Mutating a helical minibinder against shikimate kinase

The target is shikimate kinase from Cytophagales, or possibly one domain of it: MGDKIVLIGLPGSGKSTLGKQLSLNLHYPFYDLDELIVDHIGCSIAQFFNEKDELQFRILESTMLNKTLLLDGPLVLSTGGGAPCFYDNIELINTYSTSIYIDVPDKVLVKRLMNNAGGERPMFYKLPESAVKNKILTLKQAREEFYNQAKIKLSGADISTELIVSALGKFKS

The starting binder has 78 residues: QPPYRERRRRRRARREFKRAVKEIKEALREMKQGKATKKQIEKLIKMLKEAFRNVKKLGSRRSYKIFASLFEQLLRLI

The predicted pose of the binder on its target:
Amino acid sequence: MGDKIVLIGLPGSGKSTLGKQLSLNLHYPFYDLDELIVDHIGCSIAQFFNEKDELQFRILESTMLNKTLLLDGPLVLSTGGGAPCFYDNIELINTYSTSIYIDVPDKVLVKRLMNNAGGERPMFYKLPESAVKNKILTLKQAREEFYNQAKIKLSGADISTELIVSALGKFKS
Amino acid sequence: QPPYRERRRRRRARREFKRAVKEIKEALREMKQGKATKKQIEKLIKMLKEAFRNVKKLGSRRSYKIFASLFEQLLRLI
């Protein structure tokens, strides 16, 4: 089965960057759930939403998540911000992996999303700062109950791979 | 909990797993021959997730491989 580590959190938290860095440190393969989905459907997630609907995306997302959790051997997986919040996804993540909530302060998330222009995330595309802030607050209110079910919660503006490795060591001992 | 109750739970889980796998395979076969509706896909996913909770209780690598294959087959349909 292997040691599986799943990073969850709001958009802009740096899950994919941290996950990639962590995987290099642990010598585990790294997967980004949104990238797996894009590879499977052959188009962007935004285009998929426009051509299908959110229900079909959430079914595909949950199916891909579950398949990935059953891969043989160890891995590090970063998920999109919504993935833990639908169906029984957080329960299954916690059944088959060590989940880590990357809890970055709202103000830092807004700053990061504004600096990247939100171009990689359809929900933040070309929005003014006040709209980005309102969306982050709304998402946090709706989603935090799922993120707080993670086995490990790390809070701060600059969460490092060293902090994650230390937390994993303490959790597993 | 006494070992008797734990063994009883494992036997029930094994029976439920086998039944669920059979039903899932039948549903997948039907969906391969026809156009799947959203409701059929949602129903199949509920069946898969219910059985998936029991896979860890069985703890066998074979049961994990069976379920990985079932999810892969579902991915090809959606």
């Amino acid at each position: 089965m292997g040691d599986k580590i799943v990073l969850i959190g709001l958009p802009g938290s740096g899950k994919s960057t941290l996950g990639k860095q962590l995987s290099l440190n642990l010598h585990y393969p790294f997967y980004d759930l949104d990238e797996l989905i894009v590879d499977h459907i052959g188009c962007s997630i935004a285009q998929f939403f426009n051509e299908k609907d959110e229900l079909q995306f959430r079914i595909l997302e949950s199916t891909m998540l579950n398949k990935t959790l059953l891969l043989d051997g160890p891995l590090v997986l970063s998920t999109g911000g919504g993935a833990p919040c639908f169906y029984d996804n957080i329960e299954l993540i916690n059944t088959y992996s060590t989940s880590i909530y990357i809890d970055v302060p709202d103000k830092v998330l807004v700053k990061r999303l504004m600096n990247n222009a939100g171009g990689e995330r359809p929900m933040f595309y070309k929005l003014p700062e006040s709209a980005v802030k309102n969306k982050i607050l709304t998402l946090k209110q709706a989603r935090e109950e799922f993120y707080n079910q993670a086995k490990i919660k790390l809070s701060g503006a600059d969460i490092s791979t060293e902090l994650i490795v230390s937390a994993l060591g303490k959790f597993k001992s | 909990q006494p070992p008797y109750r734990e063994r009883r739970r494992r036997r029930r889980a094994r029976r439920e797993f086998k039944r669920a796998v059979k039903e899932i395979k039948e549903a997948l076969r039907e969906m391969k021959q026809g156009k799947a509706t959203k409701k059929q896909i949602e129903k199949l996913i509920k069946m898969l997730k219910e059985a998936f909770r029991n896979v860890k209780k069985l703890g066998s690598r074979r049961s994990y491989k069976i379920f990985a294959s079932l999810f892969e087959q579902l991915l090809r349909l959606i």

The target site is mostly helical. It offers hydrophobic side chains such as Leu55, Ile59, Leu60, Leu70 and Leu92, aromatic rings at Tyr87 and Tyr96, and polar groups at Ser62, Thr63 and Asn66. Its charged residues include Lys52, Asp53, Lys67, Asp72, Asp88 and Glu91. All structures and binding effects here are predicted, not measured.

Each variant is made from the best design so far, called the parent, and compared with it. Mutations always refer to the binder. The model cannot place the starting design reliably on the target.

The first variant, p.Tyr64Phe in helix 3, underperforms in silico. The mutation keeps the aromatic ring but removes its hydrogen-bonding hydroxyl. Neither design docks convincingly, so no particular contact explains the loss, and Tyr64 stays.

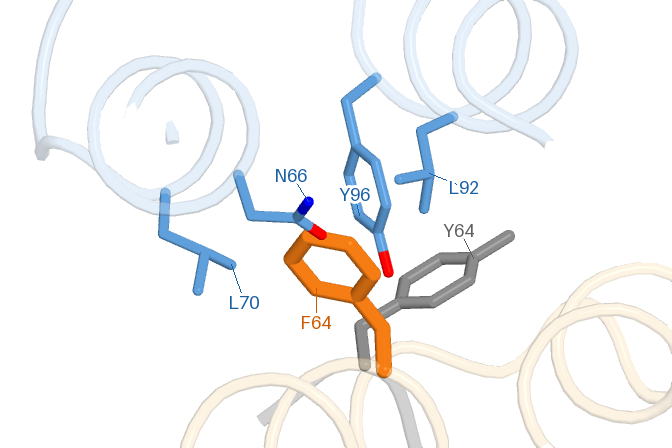
The p.Tyr64Phe site, with the parent laid onto the variant's pose, shows the old side chain in gray, the new in orange, and target Asn66, Leu70, Leu92 and Tyr96 in blue. Only one of the repeated predictions is pictured each time, with dashes for its possible hydrogen bonds; the text follows the consensus of the predictions, so the two can differ.

With p.Glu42Phe and p.Phe52Met in helix 2, predicted affinity is about unchanged. One mutation trades a charge for a ring, the other a ring for a flexible chain. The pose remains uncertain, and neither is kept.

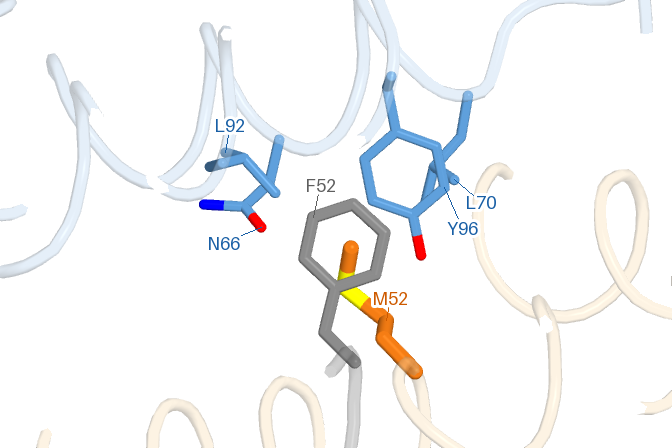
Binder p.Phe52Met is shown with target Asn66, Leu70, Leu92 and Tyr96.

The charge reversal p.Glu42Lys makes the design less likely to bind, by the model. Adding positive charge to an already very basic binder may be unhelpful, but there is no dependable pose to check this against. Glu42 remains.

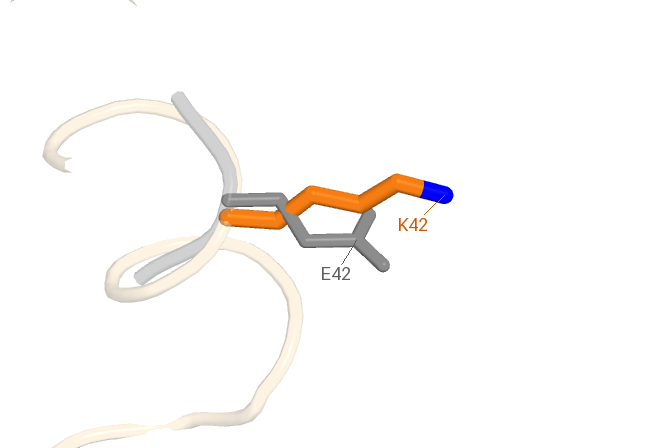
For p.Glu42Lys, the parent is laid onto the variant's pose, with no target residue near enough to draw.

Combining p.Phe52Gly, p.Arg61Lys and p.Glu72Gln decreases predicted affinity. Glycine removes a large hydrophobic side chain and tends to weaken helices, which could matter in helix 2. Its effect cannot be separated from the milder changes in helix 3, and the variant, still without a settled pose, is dropped.

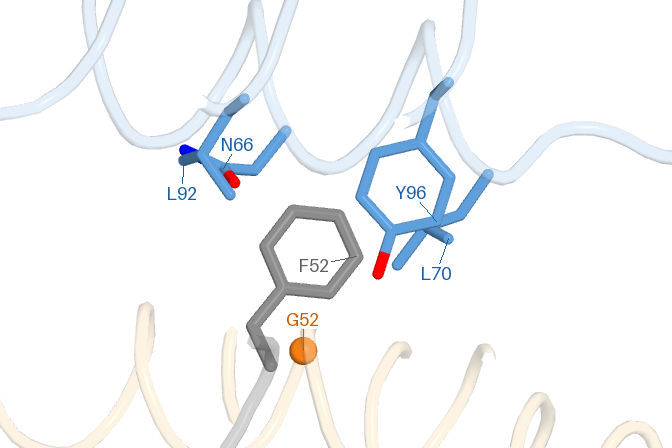
Binder p.Phe52Gly appears with target Asn66, Leu70, Leu92 and Tyr96.

At the binder's C-terminus, p.Ile78Leu performs much like the parent in silico. Moving a branch point preserves size and hydrophobicity, and it leaves the docking unresolved. The starting design remains the parent.

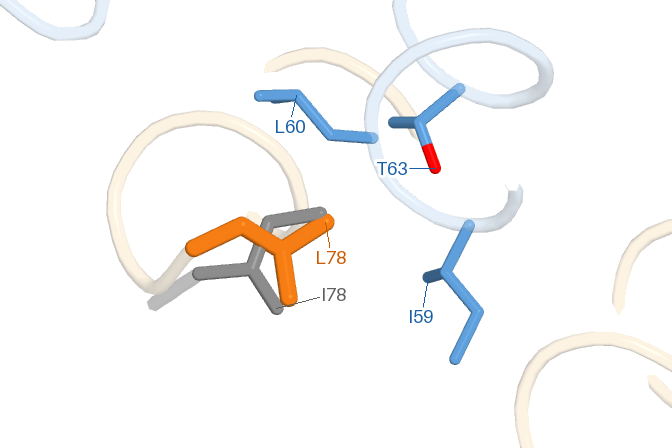
Target Ile59, Leu60 and Thr63 are drawn around p.Ile78Leu.

The mutation p.Val55Ile leaves predicted affinity about where it was. An extra methylene in helix 2 brings no trustworthy pose, and the change is not carried forward.

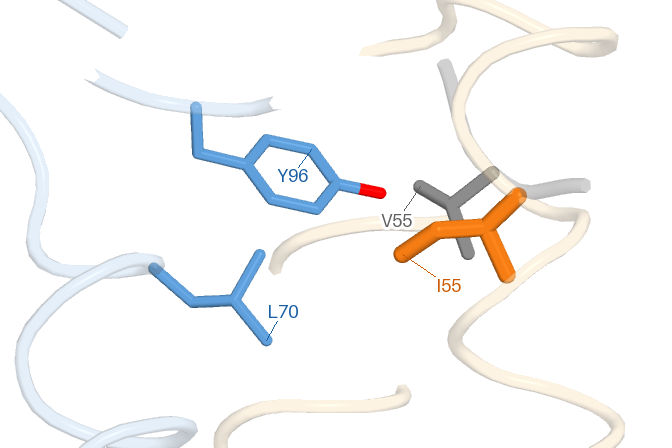
Binder p.Val55Ile is shown with target Leu70 and Tyr96.

Together, p.Leu74Val and p.Leu75Tyr are predicted to destabilize the complex. Valine suits a helix less well than leucine, while tyrosine needs more room. Either could trouble helix 3, but no reliable contacts distinguish them, and both are discarded.

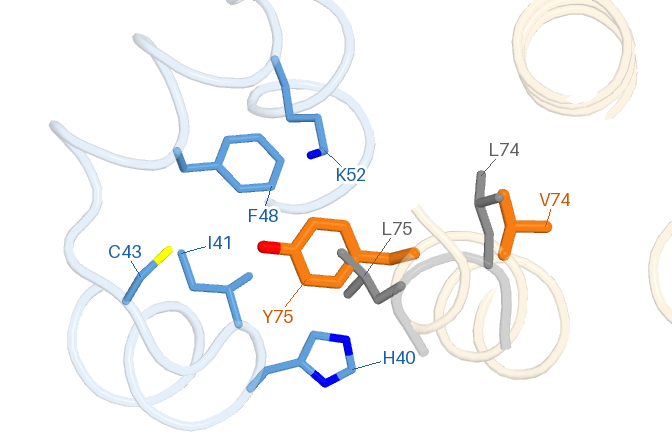
The parent is laid onto the pose of the p.Leu74Val and p.Leu75Tyr variant, beside target His40, Ile41, Cys43, Phe48 and Lys52.

With p.Leu75Ala, the design is far more likely to bind, by the model. It now has a well-defined pose, in which Ala75 just grazes target Ile59 and Thr63. Such light contact is unlikely to supply the gain itself. More plausibly, removing bulk lets helix 3 settle against the target, a reading consistent with the loss in the variant containing Tyr75. This design becomes the parent.

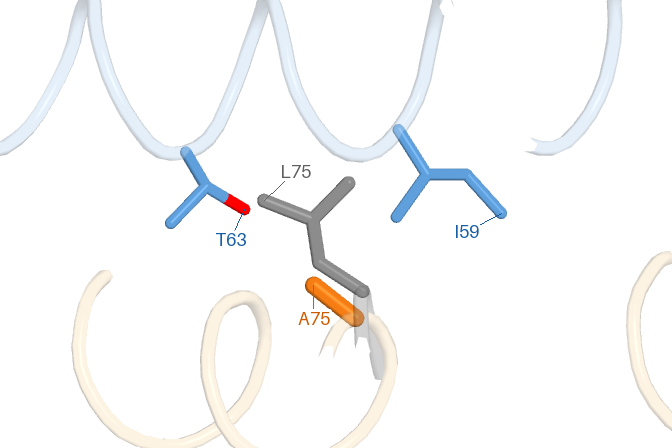
Binder p.Leu75Ala is shown with target Ile59 and Thr63, the old binder overlaid on the new pose.

In helix 2, p.Arg53Tyr has little effect on predicted affinity. Neither arginine nor tyrosine makes a persistent contact with the target in this pose, which probably explains the indifference. Arg53 stays.

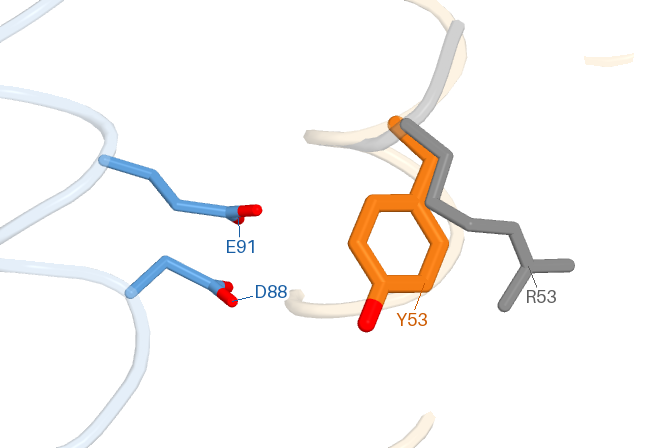
Target Asp88 and Glu91 are drawn with p.Arg53Tyr.

When p.Phe52Tyr, p.Lys56Arg and p.Arg61Asn are introduced together, the modelled interface deteriorates sharply. In the parent, Phe52 rests against target Asp88, Glu91 and Leu92, and Lys56 forms a salt bridge with target Glu91. Binder Arg61 lies against target Met1, hydrogen-bonds to the backbone of Leu70 and pairs with Asp72. The variant loses its defined pose altogether. A poorly accommodated hydroxyl at 52, a bulkier charged group at 56 or a short neutral residue at 61 could each contribute. None is kept.

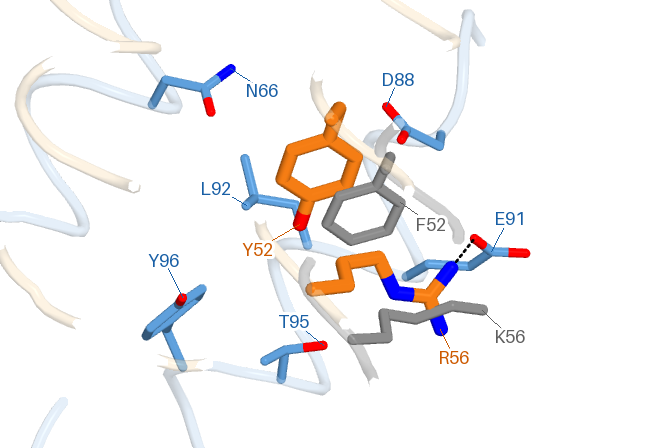
Binder p.Phe52Tyr and p.Lys56Arg appear with target Asn66, Asp88, Glu91, Leu92, Thr95 and Tyr96.

A variant carrying p.Ile41Leu, p.Ile45His and p.Ile78Leu outperforms the parent in silico. In helix 2, Ile41 brushes target Leu55 and Ile59, whereas Leu41 brushes only Ile59. His45 preserves isoleucine's packing against target Ile59 and Tyr87 and adds packing and a hydrogen bond with Ser62, so a polar ring seems to suit this mixed surface. At the terminus, Ile78 sits against target Gln56 and Ile59; Leu78 meets Ile59 and Leu60 and gains a backbone hydrogen bond with target Lys52.

The pose also shifts. Binder Lys38 gains a salt bridge with target Asp53 and contact with Gln56, and binder Glu42 reaches target Leu55. Meanwhile, binder Phe52 leaves target Asp88 and Glu91, and binder Lys56 loses its bridge to Glu91. No single mutation can take the credit, and all three pass into the new parent.

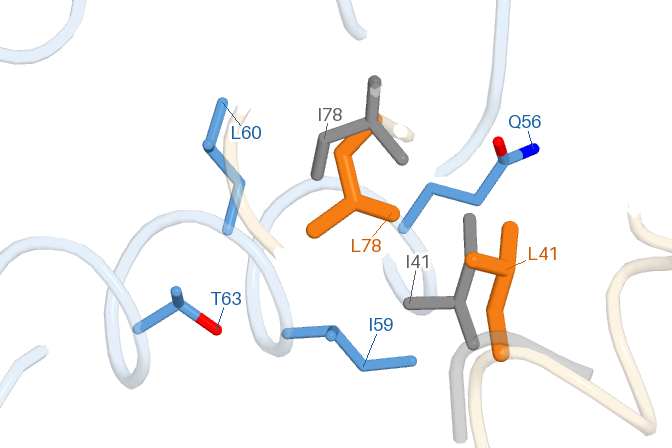
Binder p.Ile78Leu and p.Ile41Leu are shown with target Gln56, Ile59, Leu60 and Thr63, the old binder overlaid on the new pose.

With p.Lys49Val in helix 2, predicted affinity increases. Lys49 lies along target Tyr87 and forms a salt bridge with Asp88, while Val49 only skims target Ser62, Asn66 and Leu92. The contacts alone do not explain the gain. One possibility is that immobilizing a lysine and stripping away its water costs more than its salt bridge repays. Val49 is carried forward.

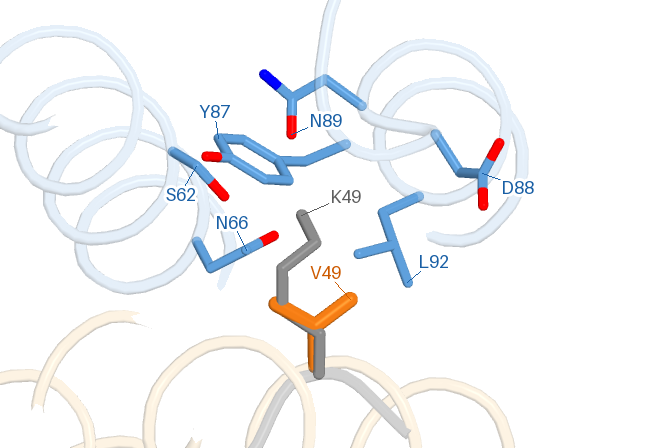
Target Ser62, Asn66, Tyr87, Asp88, Asn89 and Leu92 surround p.Lys49Val.

The helix 3 pair p.Ala68Tyr and p.Leu74Gln leaves the design about as likely to bind, by the model. Ala68 touches target Leu70, and tyrosine extends that contact to Lys67 and Leu71. Gln74 keeps leucine's contact with target Thr63 and adds a hydrogen bond to it. Binder His45 also gains packing and a hydrogen bond with Thr63, while binder Glu42 loses target Ile59. Extra contacts need not bring a net benefit, and the parent is retained.

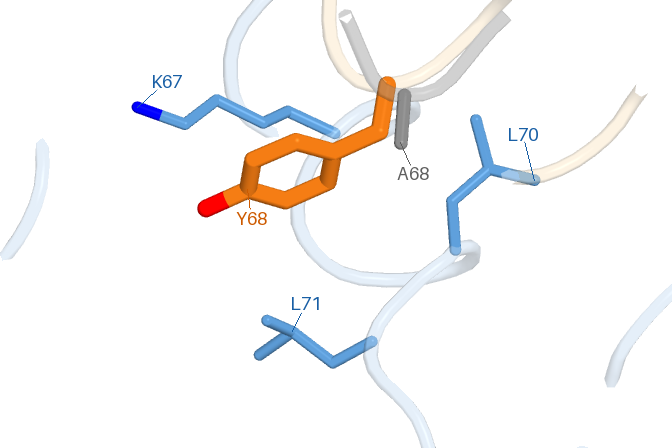
Binder p.Ala68Tyr is shown with target Lys67, Leu70 and Leu71.

Pairing p.Phe52Met with p.Arg53Tyr improves the modelled interface. Met52 fits against the same target residues as phenylalanine, namely Asn66, Leu70, Leu92 and Tyr96, and adds a backbone hydrogen bond with Tyr96. In this parent, Arg53 forms salt bridges with target Asp88 and Glu91; tyrosine replaces them with a hydrogen bond to Asp88 and packing against Leu92. Binder Lys56 now reaches target Thr95 and Tyr96, making a backbone hydrogen bond with the latter. Binder Lys38, Glu42 and Glu72 lose packing against target Gln56, Ile59 and Lys67, respectively.

The pair may let this end of helix 2 sit more snugly. Both mutations appear in earlier neutral variants, but on different parents, so the gain could come from either or from their combination. Both join the parent.

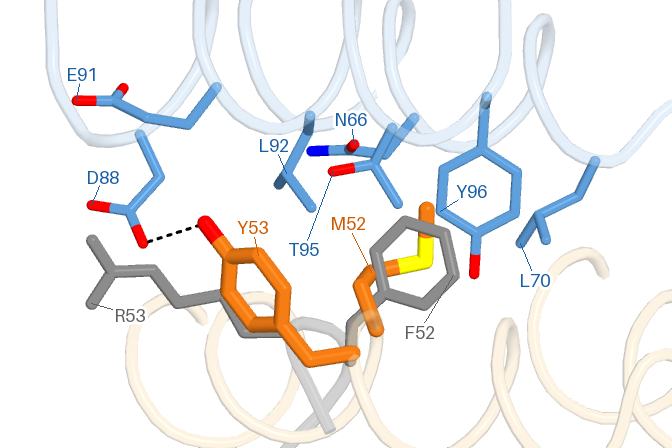
Binder p.Phe52Met and p.Arg53Tyr appear with target Asn66, Leu70, Asp88, Glu91, Leu92, Thr95 and Tyr96.

Reversing a helix 3 charge with p.Arg62Glu makes little difference to predicted affinity. Neither side chain engages the target consistently, which suggests that this position lies outside the interface. Arg62 remains.

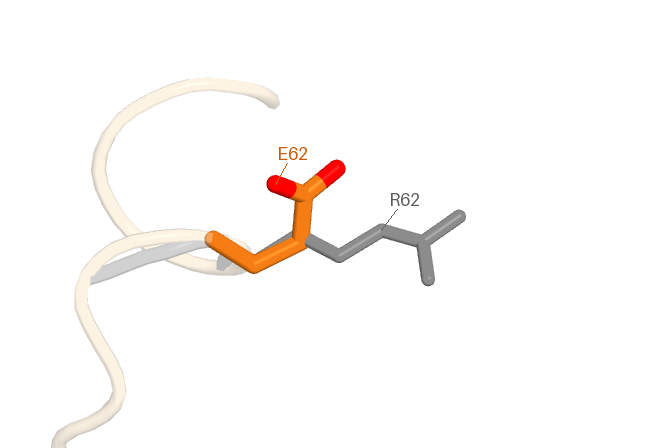
Binder p.Arg62Glu is shown with no target residue close enough to draw.

The p.Ser69Asp variant roughly matches the parent in silico. This helix 3 position has no lasting target contact before or after, so the added carboxylate apparently finds nothing there to attract or repel. The mutation is not adopted.

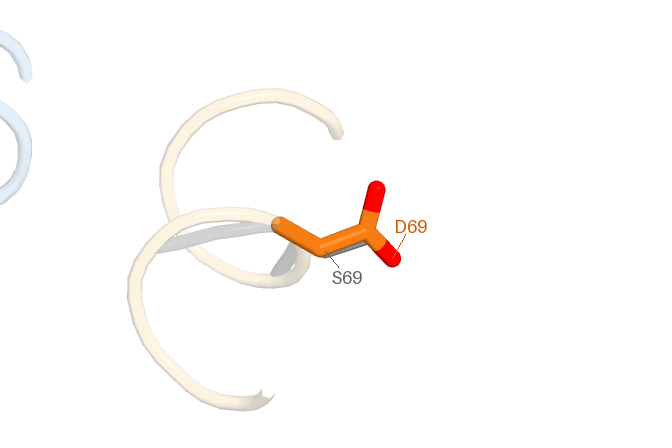
The close-up of p.Ser69Asp has no target residue within drawing range.

After p.Lys38Asp in helix 2, predicted affinity stays about level. The salt bridge with target Asp53 gives way to a close approach of like charges, although contact with target Leu55 persists and a hydrogen bond to Gln56 appears. That bond may offset the repulsion, or the original bridge may be worth little. Lys38 stays.

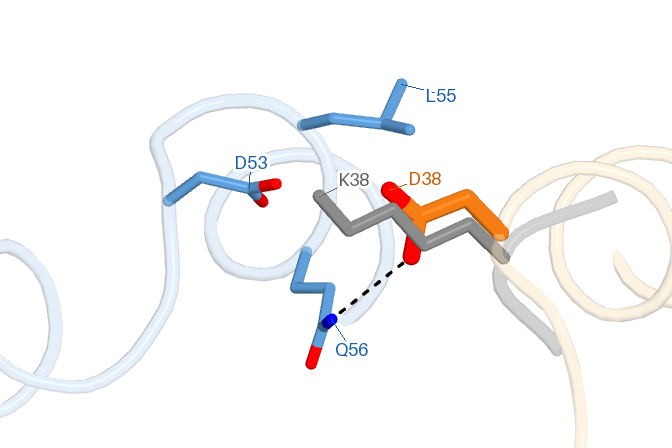
Target Asp53, Leu55 and Gln56 are drawn around p.Lys38Asp.

In helix 3, p.Arg61Gln is predicted neither to stabilize nor to destabilize the complex appreciably. Glutamine gives up the salt bridge with target Asp72 but still rests against that residue, and it hydrogen-bonds to the backbone of target Met1. A positive charge therefore seems dispensable here. The parent is unchanged.

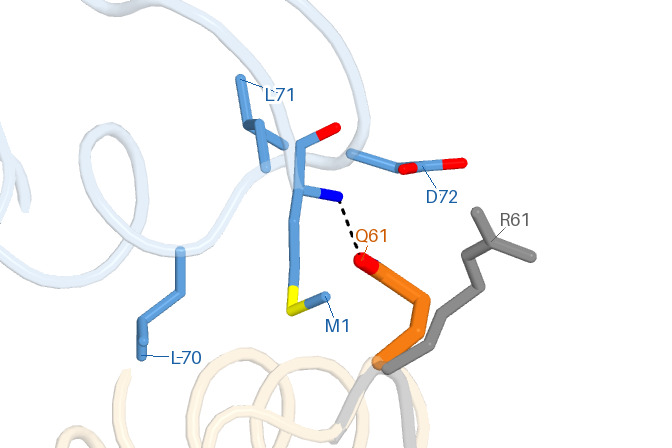
Binder p.Arg61Gln is shown with target Met1, Leu70, Leu71 and Asp72.

The best design carries p.Ile41Leu, p.Ile45His, p.Lys49Val, p.Phe52Met, p.Arg53Tyr, p.Leu75Ala and p.Ile78Leu. It far outperforms the start in silico and has a confidently predicted interface.

Its sequence is: QPPYRERRRRRRARREFKRAVKEIKEALREMKQGKATKKQLEKLHKMLVEAMYNVKKLGSRRSYKIFASLFEQLARLL

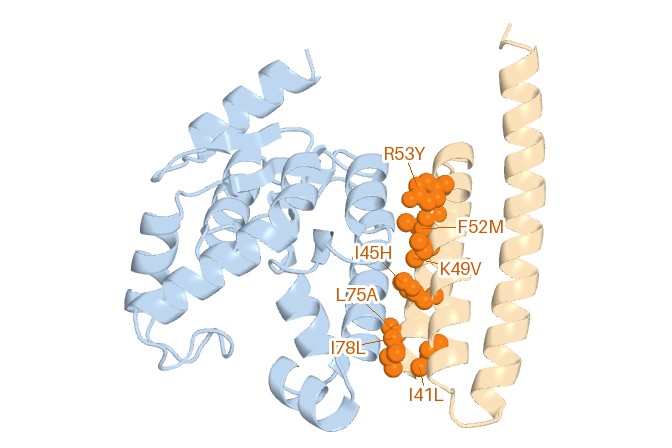
The whole final complex shows the target in pale blue and the binder in pale orange, with side chains that differ from the start as orange spheres.

Against this target, the predictions favor a binder that lays helices 2 and 3 across the hydrophobic surface running from Leu55 and Ile59 to Leu70 and Tyr96. The clearest preferences, each isolated by a single mutation, are a small alanine at binder position 75 and a compact, uncharged valine over lysine at 49. Combined mutations support a hydrogen-bonding ring at 45 beside target Ser62, a flexible hydrophobic chain at 52 among target Leu70, Leu92 and Tyr96, tyrosine at 53 by target Asp88, and leucine at 78 against target Ile59 and Leu60. In the final model, binder Tyr64 and Phe71 add aromatic packing around target Leu70, though Phe71 is untested, and binder Lys56 lies against target Thr95 and Tyr96.

The predictions argue against bulk at binder position 75, lysine at 42 and removing the hydroxyl at 64. They also disfavor the combinations containing glycine or tyrosine at 52, without singling out either residue. The charge changes tried alone at 38, 61, 62 and 69 matter little, so on this surface the model appears to reward side chains that fit more than it rewards salt bridges.